# Fitting a nanobody to an excinuclease ATPase subunit

How can a binder cover oily side chains when charged ones lie right beside them? Nonpolar groups favor burial, while charges and hydrogen-bonding groups need partners to replace the water they lose. This site, on an excinuclease ATPase subunit from Niveibacterium, poses both demands. The sequence shown may be a single domain of the protein.

Target: MKRQLLLAAMAVSLAAPVCARDTELHLPIQDAMNRADAQAKLNDGVKFYFGKQKYGKVDKSLGDDVANTKTNAFNKSDEEACYWTFLSAMIKLQEKAKKLGADAVVDIESYYKKEPFVSDTEFECHAGGLMAGVALRGRYVKLK

Starting nanobody: EVQLVESGGGLVQAGGSLRLSCVASGILSDDDSMAWYRQPPGNERDWVATIFLDYTEYADSVKGRFTVSRDNAKNTLYLQMNSLEPEDTATYYCWDFDKEIWGQGTLVTVSS

The two are predicted to dock like this:
């Protein structure tokens, strides 16, 4: 009698992931920075320069960094979630700059999933139903 | 690798209180954005509360009853739950937004 090999049934993956919403927004940096919460929290002696905005001569470069943040978007508009998420990333940059003794963060660009978006005037945000994400790459410096 | 472990769930009478803990077993940045979610039996996971630094935000259904806090020295996130209602019955999950990791969950059952 020939032994029949029982082929183990391959577990069929029954769930393709439902595509979570991922809306890419480009929002004005100035509107974000003019919000009351940004004014209250980004006022601790650190200057911020986006894209190709000009800044003074650099005395010391203290390294590059990426502040990658996500936050709750539930029951928020995409814009409100994005402004808070941008502020959260900026707070991370400010706090690290202070720890390093930097007085500015320069060449700030959006860097979501390691893809640069360089703008003097806008930041990139990705919003879904549950969370929003912002990633900012910048360089810590002391200015002369 | 960071792991999140929730504890403190159990059976409690309506009007009672529980404190949940979420302990991280790895490197956790003091400025990570973290949250509590809950999943009622047979339902989708709902947001409960978020904490980032000293800033907190709550779902309307828990405002005034629940308090999120953390002790960075102990790598622990807390959820103080007061005035519990049967509708608060769920598995409670800790979430780290920055690392995109869930805890295993802790069951809270509120009896009438």
């Amino acid at each position: 009698m020939k032994r029949q090999l029982l082929l183990a049934a391959m577990a069929v993956s029954l769930a393709a992931p439902v595509c979570a919403r991922d809306t890419e927004l480009h929002l004005p940096i100035q509107d974000a920075m003019n919000r009351a919460d940004a004014q209250a929290k980004l006022n601790d002696g650190v200057k911020f320069y986006f894209g190709k905005q000009k800044y003074g001569k650099v005395d010391k470069s203290l390294g590059d960094d990426v502040a990658n943040t996500k936050t709750n978007a539930f029951n928020k508009s995409d814009e409100e979630a994005c402004y808070w998420t941008f502020l959260s990333a900026m707070i991370k940059l400010q706090e690290k700059a202070k720890k390093l003794g930097a007085d500015a963060v320069v060449d700030i660009e959006s860097y979501y999933k390691k893809e640069p978006f360089v703008s003097d005037t806008e930041f990139e945000c990705h919003a879904g139903g549950l969370m929003a994400g912002v990633a900012l790459r910048g360089r810590y410096v002391k200015l002369k | 690798e960071v792991q999140l472990v929730e504890s403190g769930g159990g059976l409690v009478q309506a009007g009672g209180s529980l404190r949940l803990s979420c302990v991280a077993s790895g490197i956790l940045s003091d400025d990570d954005s973290m949250a509590w979610y809950r999943q009622p039996p047979g339902n989708e996971r709902d947001w409960v509360a978020t904490i980032f630094l000293d800033y907190t935000e709550y779902a309307d259904s828990v405002k005034g009853r629940f308090t999120v806090s953390r002790d960075n020295a102990k790598n622990t996130l807390y959820l103080q739950m007061n005035s519990l209602e049967p509708e608060d019955t769920a598995t409670y999950y800790c979430w780290d937004f920055d690392k995109e990791i869930w805890g295993q969950g802790t069951l809270v059952t509120v009896s009438s």

Every structure and binding outcome here is a computed estimate, and none has been measured. Numbering is sequential along each chain, with no antibody scheme applied.

The target presents Lys41, Trp84, Leu87, Ser88, Ile91, Lys92 and Glu95 on helices, Thr69 through Asn72 and Met131 on strands, and Phe74 and Lys76 in a loop. The nanobody starts with its CDR2 loop against the helices and its CDR3 loop mainly against the strands. Each variant is built on the running best and compared with it.

## Tyrosine 55 to methionine

What happens when this CDR2 ring becomes a flexible chain? The mutation is predicted to be harmless, with no clear gain. Tyr55 rests on target Lys41, and methionine also reaches Trp84, while binder Asp54 gains a salt bridge to that lysine. The starting design stays.

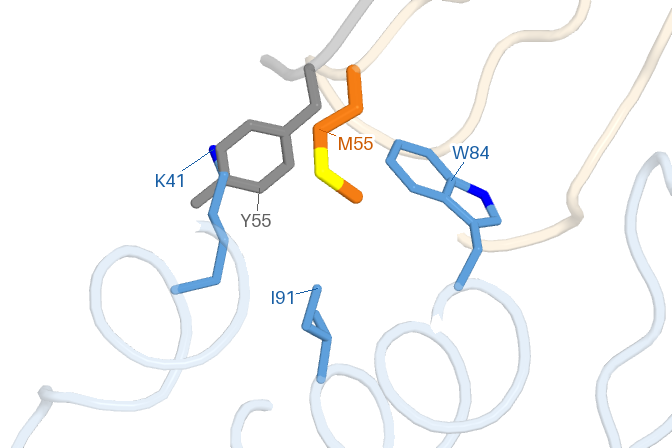
Tyrosine 55 to methionine near Lys41, Trp84 and Ile91, with the old side chain gray, the new one orange and target residues blue. The close-ups each come from a single predicted structure, whose polar contacts are dashed; some don't hold up in repeat predictions, and the text doesn't count them.

## Phenylalanine 52 to glutamate

Can a charge replace this CDR2 ring? The variant is predicted to bind worse and is dropped. Phe52 lies against target Ser88, Ile91 and Lys92, whereas the glutamate version cannot be placed reliably. Burying a carboxylate beside isoleucine may be costly.

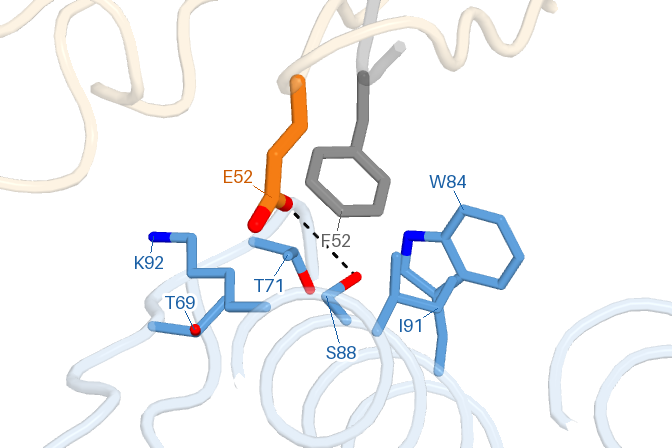
Phenylalanine 52 to glutamate near target Thr71, Trp84, Ser88, Ile91 and Lys92.

## Phenylalanine 97 to serine

How does a small side chain fare here in CDR3? Serine is computed to be unfavorable and is not kept. Phe97 spans target Lys70, Thr71, Asn72 and Met131. Serine is probably too short to cover them, although the variant's placement is uncertain.

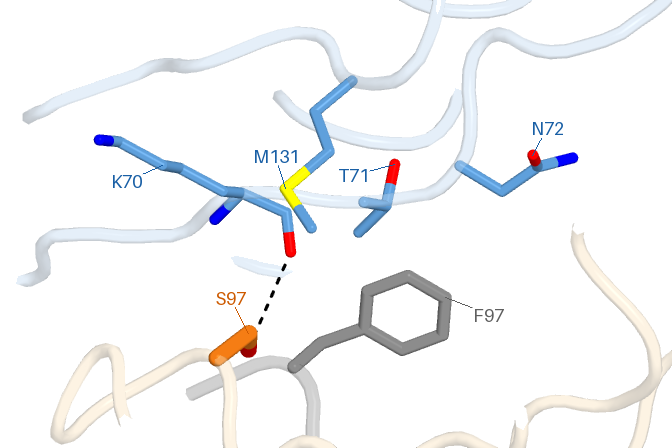
Phenylalanine 97 to serine beside target Lys70, Thr71, Asn72 and Met131.

## Tyrosine 55 to methionine, phenylalanine 97 to tyrosine

What if methionine comes with a hydroxyl on the CDR3 ring? The pair is predicted to strengthen binding and becomes the running best. The binder shifts, Met55 reaches beyond target Lys41 to Trp84, Leu87 and Ile91, and binder Asp54 pairs with Lys41. Tyr97 keeps phenylalanine's partners. Since methionine alone is neutral, tyrosine seems to make the difference, though its contacts do not show how.

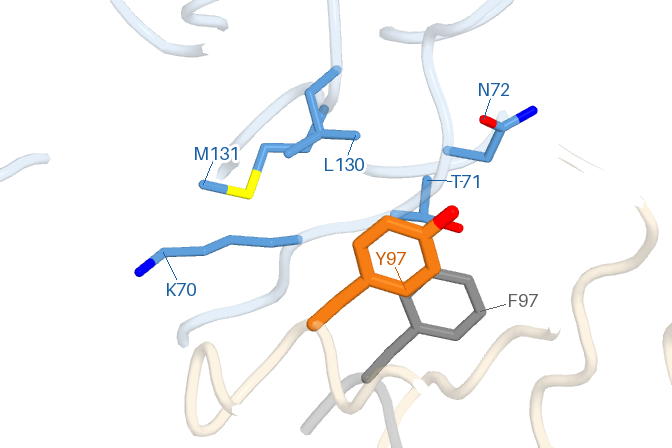
Phenylalanine 97 to tyrosine beside target Lys70, Thr71, Asn72, Leu130 and Met131.

## Threonine 50 to glutamine, glutamate 57 to asparagine

Do amides suit these CDR2 positions? Together they are predicted to be very harmful and are discarded. Thr50 only grazes target Thr71 and Asn72, while Glu57 forms a salt bridge with Lys76 and leans on Trp84. The variant has no dependable placement, so crowding and the lost charge both remain possible causes.

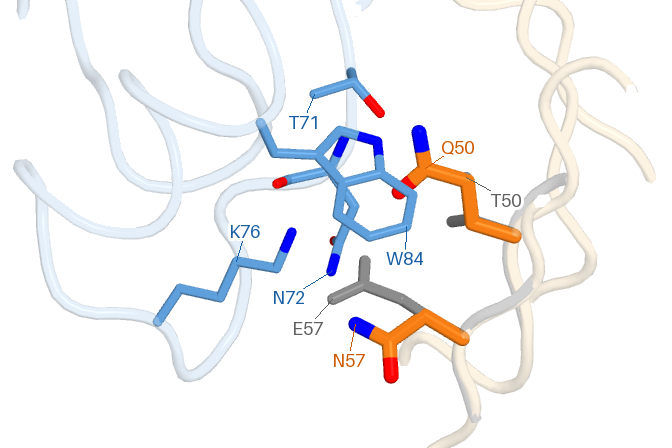
Threonine 50 to glutamine and glutamate 57 to asparagine, overlaid on the earlier pose near target Thr71, Asn72, Lys76 and Trp84.

## Phenylalanine 52 to threonine, tyrosine 97 to phenylalanine

What follows from shrinking one side chain and removing another's hydroxyl? Predicted binding is about level, so the running best stands. Thr52 retains only target Ser88, but the binder shifts and its Leu53 takes over Ile91 and Lys92. Binder Asp54 and Met55 leave target Lys41, and Phe97 keeps tyrosine's partners. Gains and losses may cancel.

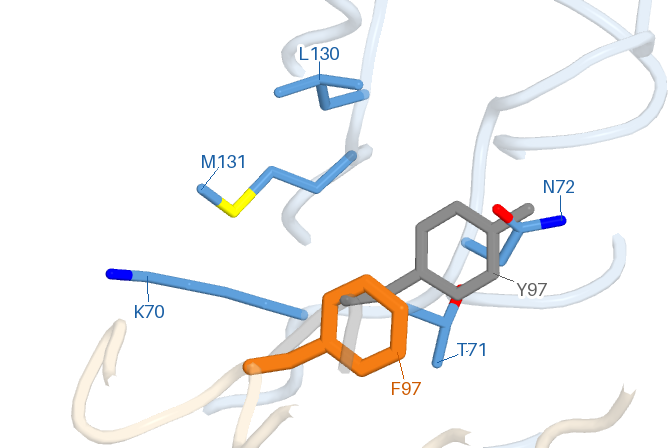
Tyrosine 97 to phenylalanine beside target Lys70, Thr71, Asn72, Leu130 and Met131.

## Threonine 50 to glutamine, phenylalanine 52 to glutamine, methionine 55 to phenylalanine

How does CDR2 take these amides and a ring? The variant scores below the running best and is set aside. In a shifted pose, Gln50 hydrogen-bonds to the backbone of target Asn72 and Gln52 to Ser88. However, Phe55 lacks methionine's contacts with Trp84 and Leu87, and binder Trp47 leaves target Phe74. The new bonds may not repay the lost packing.

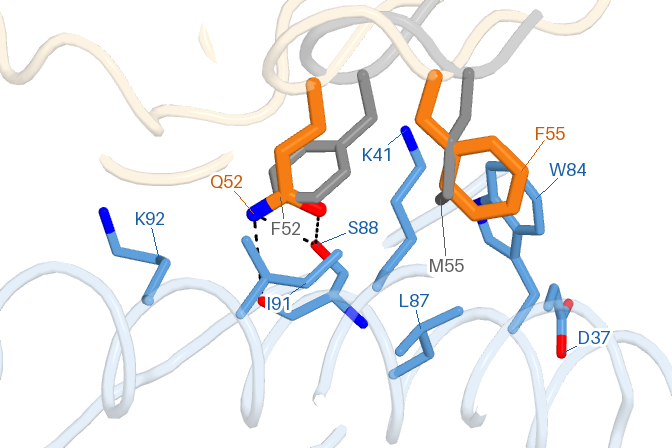
Methionine 55 to phenylalanine and phenylalanine 52 to glutamine near target Lys41, Trp84, Leu87, Ser88, Ile91 and Lys92.

## Aspartate 98 to asparagine

What does removing this CDR3 charge do? It is predicted to strengthen binding greatly, giving a new running best. Aspartate's salt bridge with target Lys92 gives way to hydrogen bonds with the backbone of Asn68 and Lys70, and binder Ser33 settles against target Thr71. Unlike a carboxylate, an amide can donate hydrogen bonds, which may suit this exposed backbone.

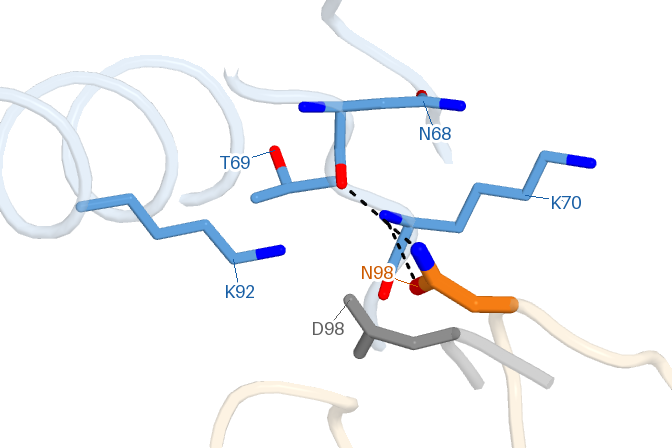
Aspartate 98 to asparagine near target Asn68, Thr69, Lys70 and Lys92.

## Leucine 28 to isoleucine, leucine 53 to phenylalanine

Does reshaping these leucines matter? The pair is computed to be neutral and is not adopted. Position 28, in CDR1, has no lasting target contact either way. In CDR2, Phe53 rests on target Ile91, which leucine only brushes, apparently to little effect.

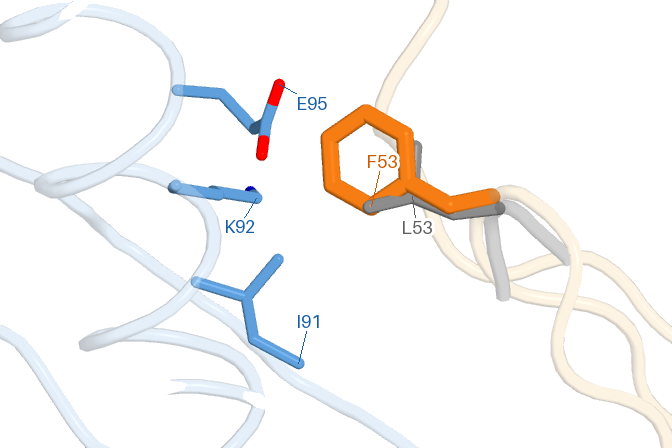
Leucine 53 to phenylalanine near target Ile91, Lys92 and Glu95.

## Leucine 53 to phenylalanine, aspartate 54 to glycine, threonine 56 to isoleucine

What about a less polar CDR2? This variant is predicted to bind much worse and is dropped. Phe53 again meets target Ile91, but glycine removes the salt bridge to Lys41, a plausible cost. Position 56 makes no steady contact before or after.

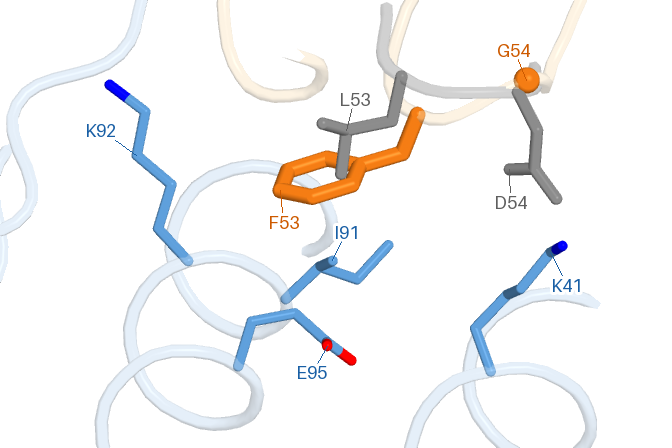
Leucine 53 to phenylalanine and aspartate 54 to glycine near target Lys41, Ile91, Lys92 and Glu95.

## Leucine 53 to phenylalanine, aspartate 54 to glycine

And with Thr56 left alone? The pair is predicted to be harmful, though less so, and is also dropped. Phe53 touches target Ile91 and Lys92, while the Lys41 bridge is again missing. Phe53 is tolerated earlier, which points to glycine in this setting. Isoleucine's added penalty has no evident contact explanation.

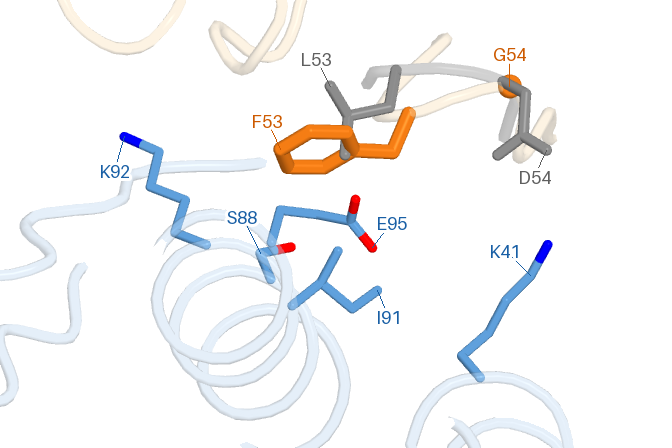
Leucine 53 to phenylalanine and aspartate 54 to glycine near target Lys41, Ser88, Ile91, Lys92 and Glu95.

## Lysine 99 to arginine

What if one positive CDR3 residue replaces another? The mutation is computed to be strongly unfavorable, so lysine stays. Neither side chain holds the target, but neighboring Asn98 loses its bond to the backbone of target Asn68. The effect may be indirect, through loop shape.

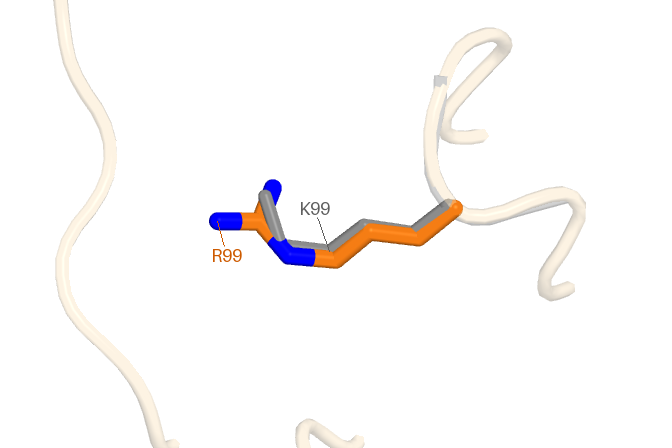
Lysine 99 to arginine, with the old binder overlaid on the new pose and no target residue near enough to draw.

## Phenylalanine 52 to threonine, aspartate 54 to glycine

How do these smaller CDR2 residues work together? They are predicted to be helpful, and the variant becomes the running best. The Lys41 bridge goes, but the binder shifts. Thr52 hydrogen-bonds to target Thr71, and binder Leu53 covers Ser88, Ile91 and Lys92, the patch Phe52 vacates. This rearrangement may offset the lost bridge.

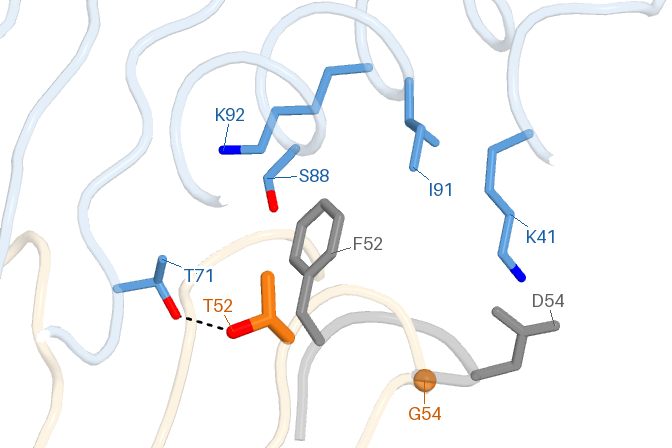
Phenylalanine 52 to threonine and aspartate 54 to glycine near target Lys41, Thr71, Ser88, Ile91 and Lys92.

## Threonine 52 to valine, methionine 55 to leucine

Do branched hydrocarbons fit here? The pair is predicted to weaken binding sharply and is discarded. Valine cannot form threonine's bond to target Thr71 and lies against Trp84 instead. Leu55 keeps methionine's partners and adds Leu87, but the shifted binder loses contacts at Thr71, Asn72 and Ser88. The missing hydroxyl is a likely cause, though it is not tested alone.

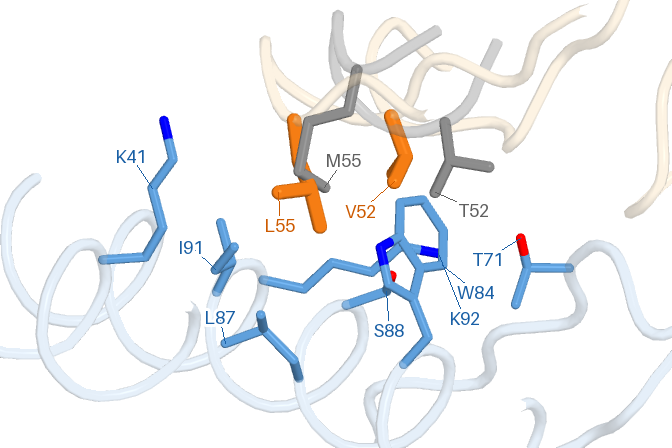
Methionine 55 to leucine and threonine 52 to valine near target Lys41, Thr71, Trp84, Leu87, Ser88, Ile91 and Lys92.

## Tyrosine 97 to serine

Is a hydroxyl enough without the ring? Serine scores far below tyrosine and is not kept. It retains target Lys70 but loses Thr71, Asn72 and Met131. As the binder moves, the hydrogen bonds from its Ser33 and Thr52 to the strand break, suggesting that the ring also positions other residues.

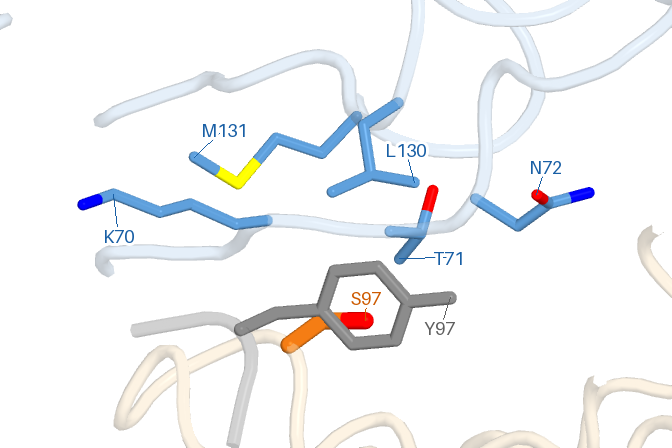
Tyrosine 97 to serine beside target Lys70, Thr71, Asn72, Leu130 and Met131.

## Aspartate 31 to serine, leucine 53 to isoleucine, glutamate 57 to proline

What comes of altering CDR1 and CDR2 together? The variant is predicted to bind far worse and is dropped. Beforehand, Asp31 touches target Lys92, Leu53 covers the helix, and Glu57 bonds with Asn72 and Lys76. No trustworthy pose emerges afterward. Proline cannot make glutamate's bonds and restricts the backbone, but any of these mutations could contribute.

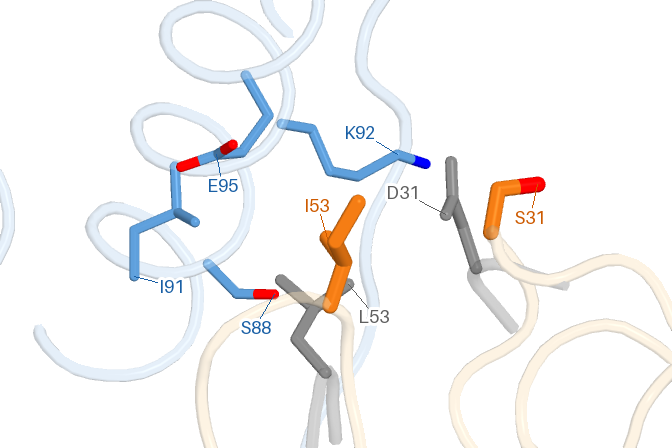
Leucine 53 to isoleucine and aspartate 31 to serine near target Ser88, Ile91, Lys92 and Glu95.

## Leucine 53 to phenylalanine, threonine 56 to isoleucine, lysine 99 to arginine

How do these mutations behave alongside Thr52 and Gly54? The combination is computed to be favorable and becomes the running best. In a shifted pose, Phe53 keeps target Ile91 and Lys92, reaches Glu95 and bonds to Ser88 through its backbone. Ile56 skims Trp84, and Arg99 still has no steady partner.

Binder Tyr37 gains target Phe74, Thr52 gains Trp84, and the Gly54 backbone bonds to Lys41. These gains may outweigh the loss of Asn98's backbone bonds. Each mutation appears earlier in an unfavorable variant, so context seems to matter.

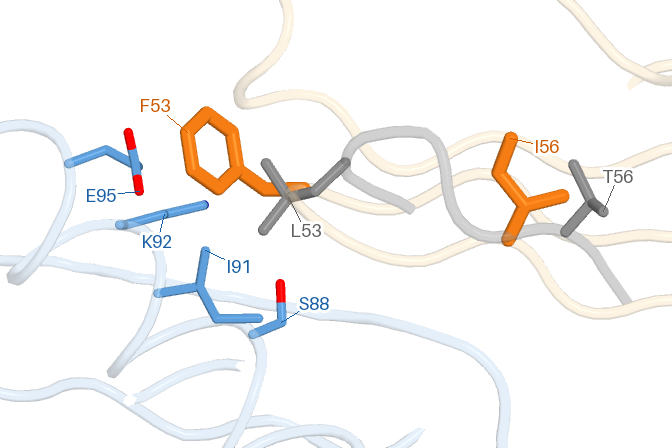
Leucine 53 to phenylalanine and threonine 56 to isoleucine near target Ser88, Ile91, Lys92 and Glu95.

## Tyrosine 97 to phenylalanine

What does removing only the hydroxyl do? It is predicted to weaken binding, so tyrosine stays. The ring keeps target Lys70, Thr71, Asn72 and Met131, but binder Thr52 loses its bond to Thr71. The hydroxyl may therefore help indirectly.

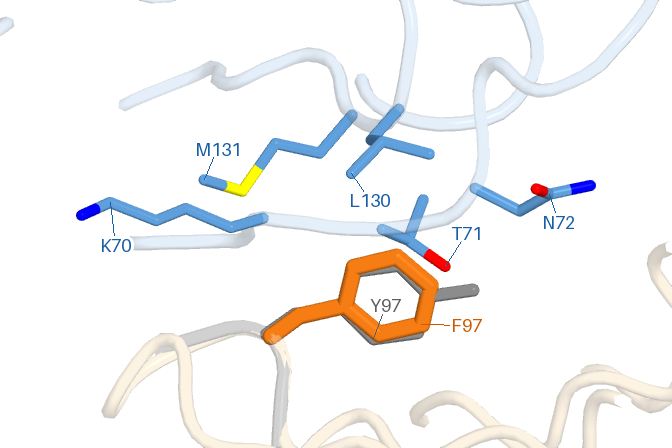
Tyrosine 97 to phenylalanine beside target Lys70, Thr71, Asn72, Leu130 and Met131.

## What does this target want from a binder?

The best design overall carries Thr52, Phe53, Gly54, Met55, Ile56, Tyr97, Asn98 and Arg99. It is predicted to bind far better than the start, with a confidently modelled interface.

Final nanobody: EVQLVESGGGLVQAGGSLRLSCVASGILSDDDSMAWYRQPPGNERDWVATITFGMIEYADSVKGRFTVSRDNAKNTLYLQMNSLEPEDTATYYCWDYNREIWGQGTLVTVSS

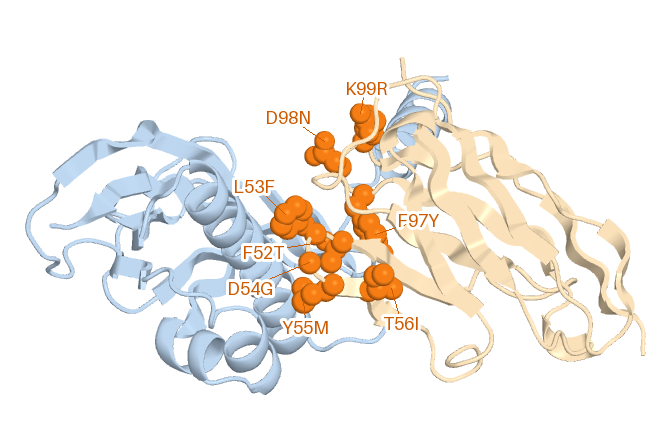
The final complex, with the target pale blue, the binder pale orange and side chains that differ from the start as orange spheres.

On the target's strands, the predictions favor an aromatic ring at binder position 97, preferably tyrosine, and asparagine over aspartate at 98, although its backbone bonds do not persist. On the helices, they favor a small hydroxyl at 52, bonding to target Thr71 and Ser88, together with glycine at 54 and nonpolar side chains at 53 and 55 covering Trp84, Leu87 and Ile91.

The favored design also keeps binder Glu57 and Glu100 paired with target Lys76 and Lys70, and framework Tyr37 and Trp47 against target Phe74. The predictions argue against serine at 97, glutamate at 52 and, less certainly, glutamine at 50 or replacing Glu57. Gly54, Ile56 and Arg99 are favored only in particular combinations and should not be assumed to help alone.